Student: The site on this target looks awkward. Much of it is greasy, lined with leucine, proline and alanine, yet charged and polar side chains sit close by. How does a binder cover the oily part without stranding the charges? The target is a thioredoxin domain-containing protein from Hyphomicrobiales, and the binder is a nanobody. Here are the starting sequences.
Target: MTFAVLTRRGAIAGIAAALTASTTLAQAEDPPAVTLDKLLEATDVPDLWIGDPTAKVTIVEYASLTCTHCARFHEDVWPELRKRYVDTGKIRFVLREFPLDPLSLAAFMLARAAGADRREAYVDAFFRKQSEWAFNGRPLDTMPALTAQLGMKREEFDAVLKNEALLTSISQVRVRAQSQFGVNSTPTFFVGTERLVGARPIANFEAAIAAQG
Starting nanobody: QVQLQESGGGLEQAGDSLRLSCAASGLTSDFNPMGWFRQAPGKEREFVAYIIIILDVTYYTNSVKGRFTISRDNAKNTVYLQMNSLKPEDTAVYYCARGKDFLGNRGNYDFYYWGQGTQVTVSS

Predicted structure:
Amino acid sequence: MTFAVLTRRGAIAGIAAALTASTTLAQAEDPPAVTLDKLLEATDVPDLWIGDPTAKVTIVEYASLTCTHCARFHEDVWPELRKRYVDTGKIRFVLREFPLDPLSLAAFMLARAAGADRREAYVDAFFRKQSEWAFNGRPLDTMPALTAQLGMKREEFDAVLKNEALLTSISQVRVRAQSQFGVNSTPTFFVGTERLVGARPIANFEAAIAAQG
Amino acid sequence: QVQLQESGGGLEQAGDSLRLSCAASGLTSDFNPMGWFRQAPGKEREFVAYIIIILDVTYYTNSVKGRFTISRDNAKNTVYLQMNSLKPEDTAVYYCARGKDFLGNRGNYDFYYWGQGTQVTVSS
């Protein structure tokens, strides 16, 4: 009689309560349809594309700077992908913010505040030195030490973290990705409109690029 | 299970100071914000202040900025609201809350964990 009600109680302790409704089997709904126009629509948080603006194929990455799989992609795949496809004009690439925690949110704020011409260097440093700042429990010591190596004074560091408008803007990048594009993990890539989830070998990107033409 | 316990409410005169405390117990993370909300009779609950503990970064609603200070204990399990220069408009039940997600600002977040509230009354 009330089995449907029981399936809403925590931990689904009543897993066996799923009767003919079998609504639990409907959890495998397809992600939202993604169109290139919607994916590339301008927002108040500008995309900082890498590569030739006339390149016909786009890659959008949603990443967190504290995500170990994102750092692995950055270390193992991105240098070759950039050299062979971005620098040759075959694709253009953008990393969009999908912070999984406040440390990644802060790191993205710092990268944006450094300016468009320095954001890539900040992102690179945060990924390459991820173990030094993201996992040691002392981010208020280690993050400003890293950004100081990139030329950011401590006063600027402190002011950036208090910038509520910037925090809100970057948070909305994640919210939009979740609600409009069904992004729920990092890294998630769109090669054109083709979704690739997780840190994938370069061959997967090559296949997806070829499929776009 | 996170449990939040407020204390320190009471009756004060306009211009006085009062310090509220919020003790947290259970599974907690320094990543999620803790904050103070208040609700006057017949009004919606409104944001007062919050702190992102791991970053020691604080935010305030405009009406309390410069008068109220949110802070944390060195042990990181207690959050305080120091309320100076109290006004009759500060009269409300004050709630401690902890967010389920770091996504946030002063907006309407899904704060999952709430204390029972403590009454602050400011007489003119």
């Amino acid at each position: 009689m009330t089995f449907a009600v029981l399936t809403r109680r925590g931990a689904i302790a009543g897993i066996a309560a799923a009767l003919t409704a079998s609504t639990t089997l409907a959890q495998a709904e397809d992600p939202p349809a993604v169109t290139l126009d919607k994916l590339l629509e301008a927002t108040d948080v500008p995309d900082l594309w890498i590569g030739d603006p006339t390149a016909k194929v786009t890659i959008v990455e949603y990443a967190s700077l504290t995500c170990t799989h994102c750092a692995r992609f950055h270390e193992d795949v991105w240098p070759e992908l950039r050299k062979r496809y971005v620098d040759t004009g075959k694709i253009r690439f953008v990393l969009r913010e999908f912070p999984l925690d406040p440390l990644s949110l802060a790191a993205f704020m710092l990268a944006r505040a450094a300016g468009a011409d320095r954001r890539e260097a900040y992102v690179d440093a945060f990924f390459r030195k991820q173990s030094e700042w993201a996992f040691n429990g002392r981010p208020l010591d280690t993050m400003p030490a890293l950004t100081a190596q990139l030329g950011m004074k401590r006063e600027e560091f402190d002011a950036v973290l208090k910038n509520e408008a910037l925090l809100t803007s970057i948070s909305q990048v994640r919210v939009r990705a979740q609600s409009q594009f069904g992004v729920n993990s990092t890294p998630t890539f769109f090669v054109g409109t083709e979704r690739l989830v997780g840190a994938r070998p370069i061959a997967n990107f090559e296949a997806a690029i070829a499929a776009q033409g | 299970q996170v449990q939040l316990q407020e204390s320190g409410g009471g009756l004060e005169q306009a211009g006085d100071s009062l310090r509220l405390s919020c003790a947290a117990s259970g599974l907690t993370s320094d990543f999620n914000p803790m904050g103070w909300f208040r609700q006057a009779p017949g009004k919606e609950r409104e944001f007062v202040a919050y702190i992102i503990i791991i970053l020691d970064v604080t935010y305030y609603t405009n009406s309390v900025k410069g008068r109220f200070t949110i802070s944390r204990d060195n042990a990181k399990n207690t959050v305080y609201l120091q309320m100076n220069s109290l006004k009759p408009e500060d009269t409300a039940v004050y709630y401690c809350a902890r967010g389920k997600d770091f996504l946030g600002n002063r907006g309407n977040y899904d704060f999952y964990y709430w204390g029972q509230g403590t009454q602050v009354t400011v007489s003119s």

Tutor: Bear in mind that every structure and every verdict on binding here comes from computation; nothing was tested at the bench. Numbers simply count along each chain, so they are not standard antibody numbering. In the starting model, the nanobody's CDR2 lays Ile52, Ile54, Leu55 and Val57 on the target's greasy residues, mainly Pro102, Leu103 and Leu161. CDR1 adds Phe31, and CDR3 adds Phe102 along with two charged residues, Asp101 and Arg106, which pair with target Arg174 and Glu164.

Student: Start with CDR3. In the first trial, Arg106 to Ile swaps a long, charged side chain for a greasy, branched one. What happens?

Tutor: It is expected to hurt badly, so the parent stays as it is. Arg106 forms a salt bridge with target Glu164. With Ile106 the model gives no dependable placement, so there are no new contacts to read. A likely reason is that isoleucine cannot answer the glutamate's negative charge.

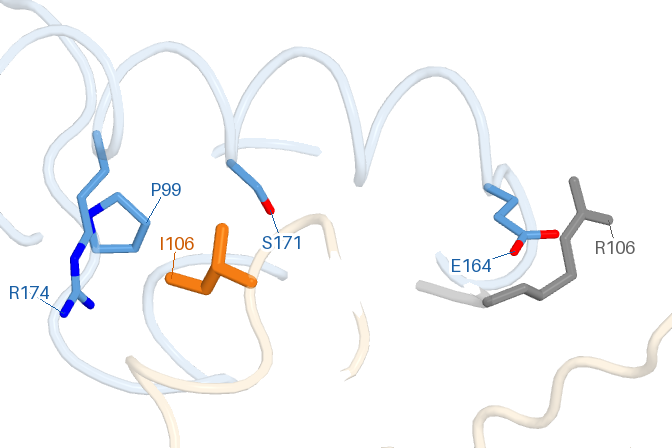
Close-up of Arg106 to Ile laid onto the earlier design's pose, with the old side chain gray, the new one orange, and target residues Pro99, Glu164, Ser171 and Arg174 blue. Here and below, any dashes link polar atoms that lie close in one sampled model; a bond that most other predictions lack is treated as absent in the text.

Student: The second trial stays in CDR3 with Phe102 to Leu, still greasy but no longer aromatic. Does that matter?

Tutor: The modelled interface deteriorates, and the substitution is dropped. Phe102 lies against target Pro99, Leu100, Asp101, Pro102, Leu105 and Arg174. The leucine version has no trustworthy pose, so its contacts are unknown. Perhaps leucine, lacking a flat ring, covers so broad a patch less well.

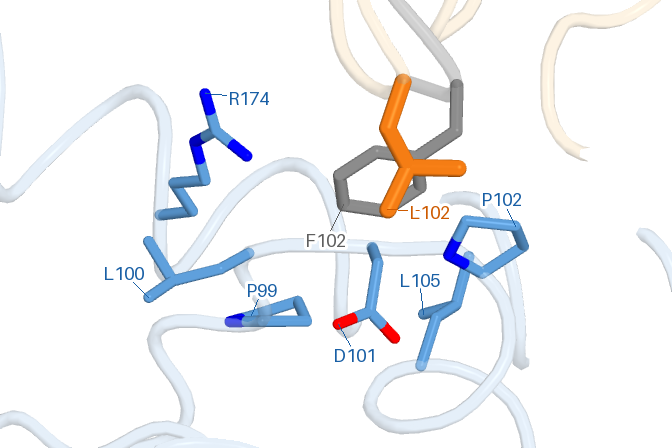
Close-up of Phe102 to Leu laid onto the earlier design's pose, with target residues Pro99, Leu100, Asp101, Pro102, Leu105 and Arg174.

Student: Now CDR2. The third trial is Tyr59 to Phe, which removes just a hydroxyl group. How does it fare?

Tutor: It is expected to help a great deal, and Phe59 joins the parent. Tyr59's side chain had a hydrogen bond to the backbone of target Leu161 and touched Glu164 and Leu167. Phe59 gives up that bond, keeps both neighbours and adds Lys162. The binder also shifts, and Phe102 loses its contact with Arg174. One inference is that the hydroxyl cost more to bury than its bond repaid, but the shift makes this uncertain.

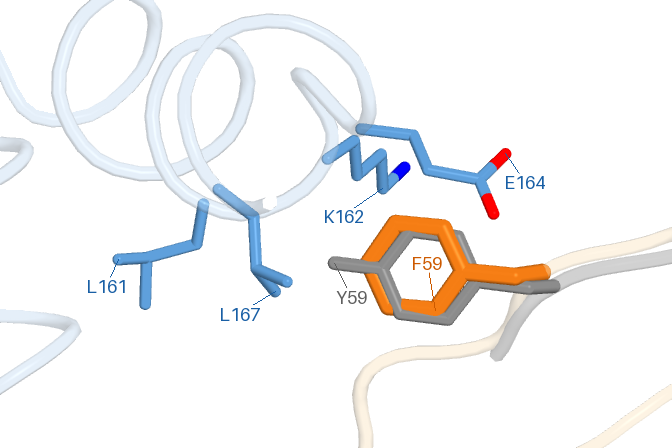
Close-up of Tyr59 to Phe, with target residues Leu161, Lys162, Glu164 and Leu167.

Student: With Phe59 in the parent, the fourth trial tries Val57 to Tyr, also in CDR2. Is there room for a large ring?

Tutor: Apparently not: the substitution is expected to hurt severely, and valine stays. Val57 rests on target Leu161, a small contact for a small side chain. No reliable pose emerges for Tyr57. The added bulk probably doesn't fit, though the model cannot show where it would clash.

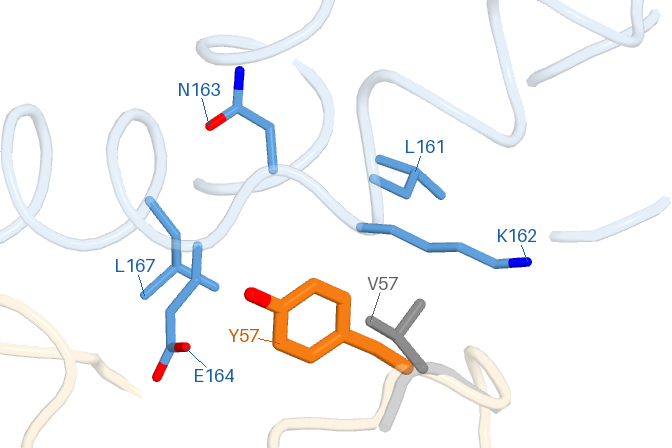
Close-up of Val57 to Tyr laid onto the earlier design's pose, with target residues Leu161, Lys162, Asn163, Glu164 and Leu167.

Student: The fifth trial moves to CDR1, with Phe31 to Glu. That trades an aromatic ring for a negative charge.

Tutor: The prediction hardly moves, so the parent keeps phenylalanine. Phe31 touches target Asp101, Pro102 and Leu103, while Glu31 holds on to Pro102 alone. Losing two contacts at so little cost is surprising. Possibly the charged side chain is comfortable facing water, which would offset the loss.

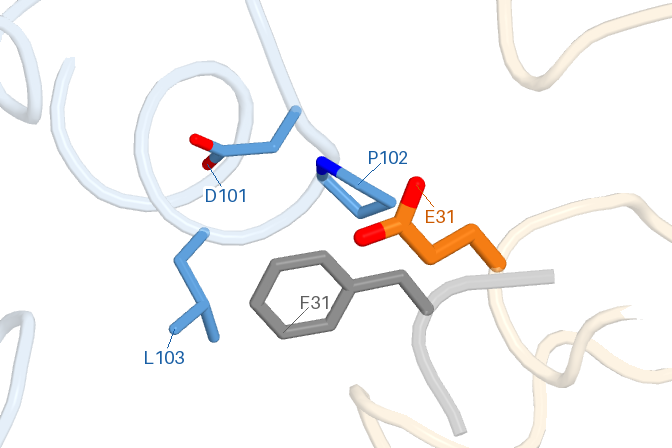
Close-up of Phe31 to Glu, with target residues Asp101, Pro102 and Leu103.

Student: Back in CDR2, the sixth trial is Ile52 to Pro. Both are greasy, so is this a mild change?

Tutor: Far from it. The modelled interface deteriorates sharply, and Ile52 remains. It sits on target Pro102, but the proline variant has no pose worth reading. Proline's ring restricts the backbone, so the loop may no longer hold its shape.

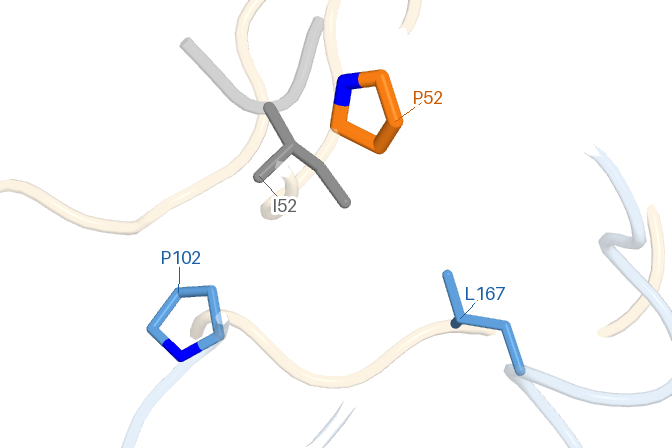
Close-up of Ile52 to Pro, with target residues Pro102 and Leu167.

Student: The seventh trial, Leu55 to Val, is gentler still: a CDR2 side chain shortened by one carbon.

Tutor: Even so, it is expected to hurt severely and is not kept. In the parent, Leu55 reaches target Pro102 and Ala106. For Val55 the model settles on no convincing placement. The shorter side chain may fill the space poorly, though that seems a small cause for so large a predicted loss.

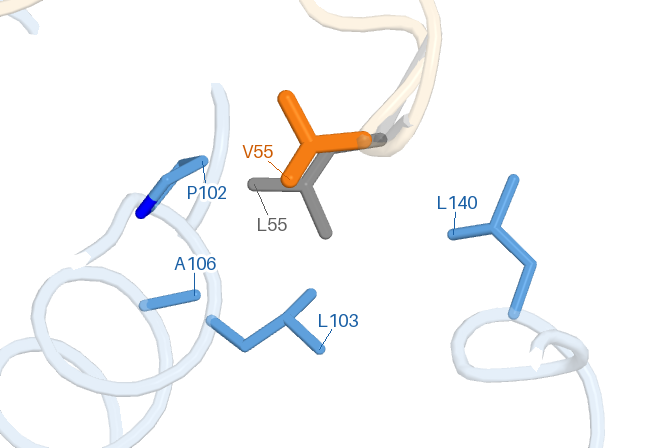
Close-up of Leu55 to Val laid onto the earlier design's pose, with target residues Pro102, Leu103, Ala106 and Leu140.

Student: The eighth trial returns to CDR1 with Phe31 to Ala, cutting the side chain down to a stub.

Tutor: This one is expected to hurt, and phenylalanine stays. Of its contacts with target Asp101, Pro102 and Leu103, Ala31 keeps only Pro102. Glu31 kept the same single contact without a predicted penalty, so the contacts alone don't separate the two. Alanine offers neither the ring's greasy surface nor a charge to face water, which may be the difference.

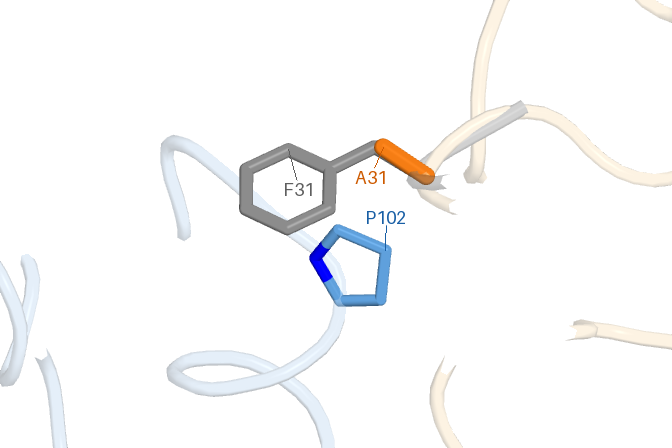
Close-up of Phe31 to Ala, with the old binder laid onto the new pose and target residue Pro102.

Student: The ninth trial revisits CDR3 with Phe102 to Trp, a larger aromatic that also carries an N–H group.

Tutor: The modelled interface improves, and Trp102 enters the parent beside Phe59. It touches the same five target residues as Phe102 did, Pro99, Leu100, Asp101, Pro102 and Leu105. Its side chain also gains a hydrogen bond to the backbone of Leu100. That extra bond, on top of a broad greasy surface, is a reasonable explanation.

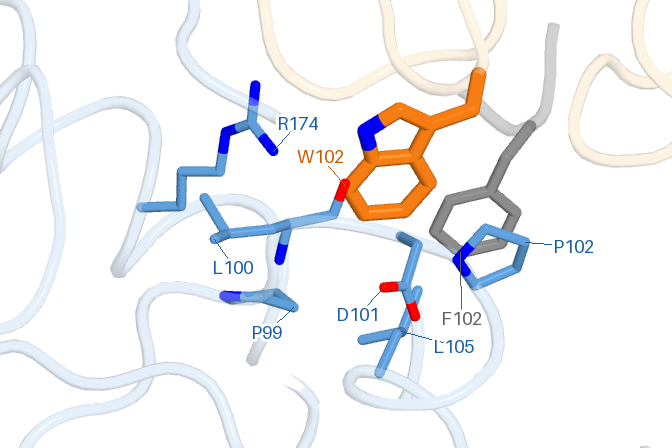
Close-up of Phe102 to Trp, with target residues Pro99, Leu100, Asp101, Pro102, Leu105 and Arg174.

Student: The tenth trial is Ile54 to Tyr in CDR2. Does an aromatic suit this spot?

Tutor: It is expected to hurt badly, so isoleucine stays. Ile54 nestles against target Pro102, Leu103 and Pro139. Tyr54 keeps Leu103 and Pro139 but loses Pro102, and the whole binder shifts. The larger side chain probably forces that move.

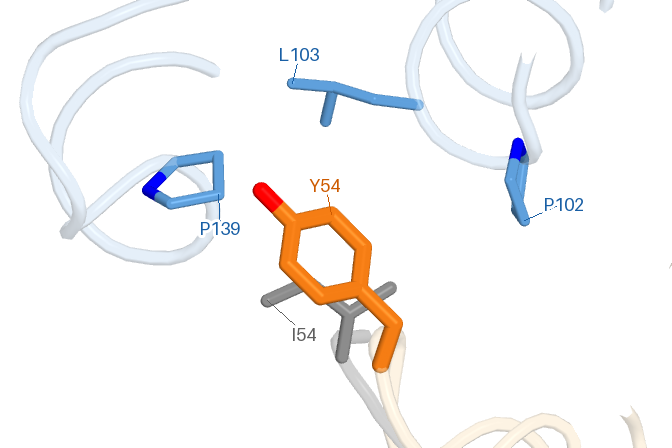
Close-up of Ile54 to Tyr, with target residues Pro102, Leu103 and Pro139.

Student: In the eleventh trial, Gly107 to Thr adds a side chain to CDR3 where there was none.

Tutor: The prediction is essentially unchanged, and glycine is retained. Gly107 only grazes target Ser171, Gln172 and Val175, and Thr107 makes no lasting contact at all. The pose moves somewhat, but with so little contact at stake, a neutral result is unsurprising.

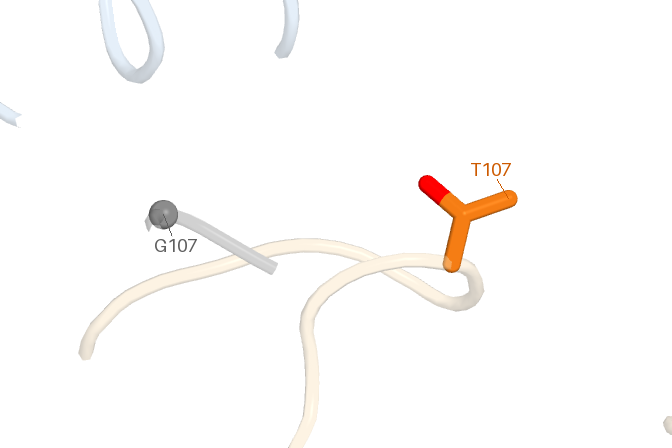
Close-up of Gly107 to Thr, with the old binder laid onto the new pose and no target residue close enough to be drawn.

Student: The twelfth trial puts a positive charge in CDR3: Trp102 to Arg.

Tutor: The modelled interface deteriorates drastically, and tryptophan stays. All five of Trp102's neighbours and its bond to target Leu100 are lost, and Arg102 finds no steady partner. The binder shifts: Leu103 picks up target Pro99, while Phe31 loses Asp101 and Phe59 loses Lys162. A charged side chain is likely a poor match for a largely greasy patch.

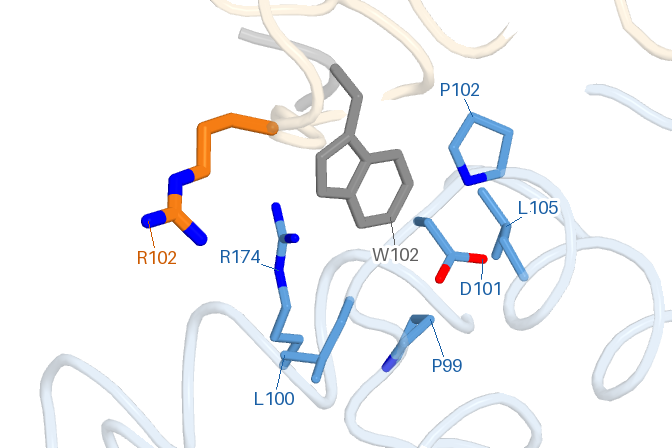
Close-up of Trp102 to Arg, with target residues Pro99, Leu100, Asp101, Pro102, Leu105 and Arg174.

Student: The thirteenth trial is Thr58 to Ala, a small trim in CDR2.

Tutor: It is expected to help, and Ala58 joins Phe59 and Trp102 in the parent. The contacts don't explain why. Neither Thr58 nor Ala58 steadily touches the target, and the accompanying shift even costs Leu55 its contact with target Leu103.

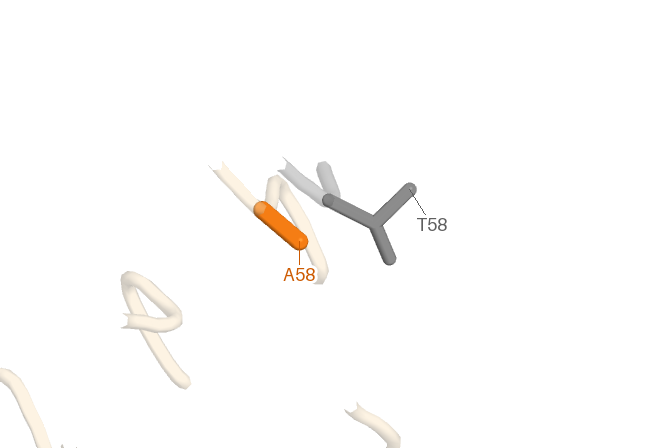
Close-up of Thr58 to Ala, with no target residue close enough to be drawn.

Student: The fourteenth trial, Trp102 to Phe, restores the original CDR3 residue in this newer parent.

Tutor: It is expected to hurt, so tryptophan stays. Phe102 touches the same five target residues but lacks the side-chain hydrogen bond to Leu100's backbone. Leu103 gains target Arg174 as the pose shifts, without rescuing the prediction. This mirrors the earlier change in the opposite direction, and the missing bond is again the likeliest reason.

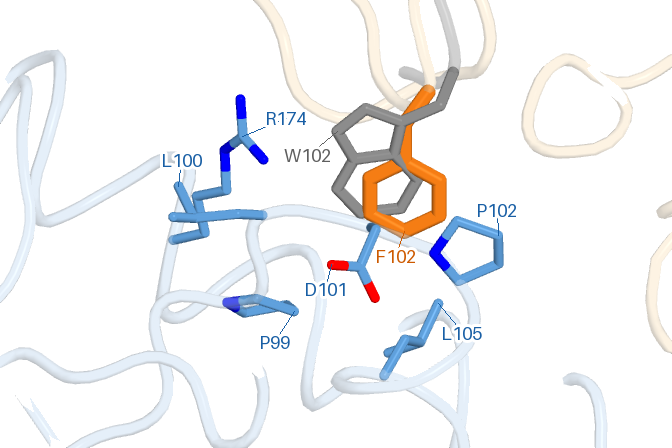
Close-up of Trp102 to Phe, with target residues Pro99, Leu100, Asp101, Pro102, Leu105 and Arg174.

Student: The fifteenth trial is Arg106 to Leu, another greasy replacement for that CDR3 arginine.

Tutor: The modelled interface deteriorates, and arginine stays. In this parent, Arg106 contributes a hydrogen bond from its backbone to target Gln172. Leu106 loses it and rests on Ser171 instead. Elsewhere, Leu103 gains Arg174 and Phe31 loses target Leu103. As with isoleucine, a greasy side chain seems ill-suited to these polar surroundings.

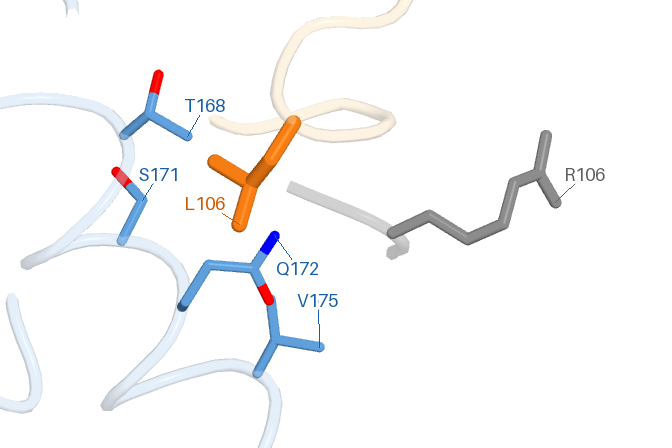
Close-up of Arg106 to Leu, with the old binder laid onto the new pose and target residues Thr168, Ser171, Gln172 and Val175.

Student: So which design comes out on top?

Tutor: The parent carrying Ala58, Phe59 and Trp102, which is predicted to be far better than the start.
Final nanobody: QVQLQESGGGLEQAGDSLRLSCAASGLTSDFNPMGWFRQAPGKEREFVAYIIIILDVAFYTNSVKGRFTISRDNAKNTVYLQMNSLKPEDTAVYYCARGKDWLGNRGNYDFYYWGQGTQVTVSS

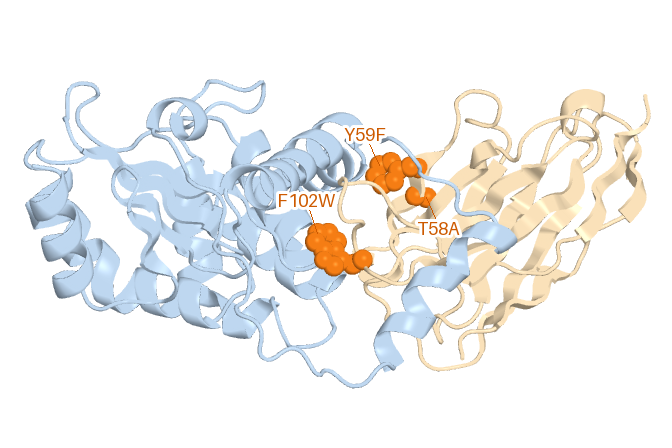
The whole final complex, with the target pale blue, the binder pale orange, and the side chains that differ from the start as orange spheres.

Student: What, then, does this target want from a binder?

Tutor: The predictions favor a broad aromatic at binder position 102, ideally tryptophan, which covers the greasy patch around target Pro102 and bonds to Leu100's backbone. Phenylalanine ranks below it, and leucine or arginine should be avoided there. At 59, phenylalanine is favored over tyrosine, beside target Lys162, Glu164 and Leu167.

CDR2 wants snug aliphatic side chains: Ile52, Ile54, Leu55 and Val57. Avoid proline at 52, tyrosine at 54 or 57, and even the slight shortening to valine at 55. Keep arginine at 106, since both greasy replacements are expected to hurt. Position 31 is more forgiving: phenylalanine serves well and glutamate looks equivalent, but alanine does not. Position 107 tolerates threonine. Alanine at 58 is favored for reasons the contacts leave open, a reminder that a residue can matter to the prediction without touching the target.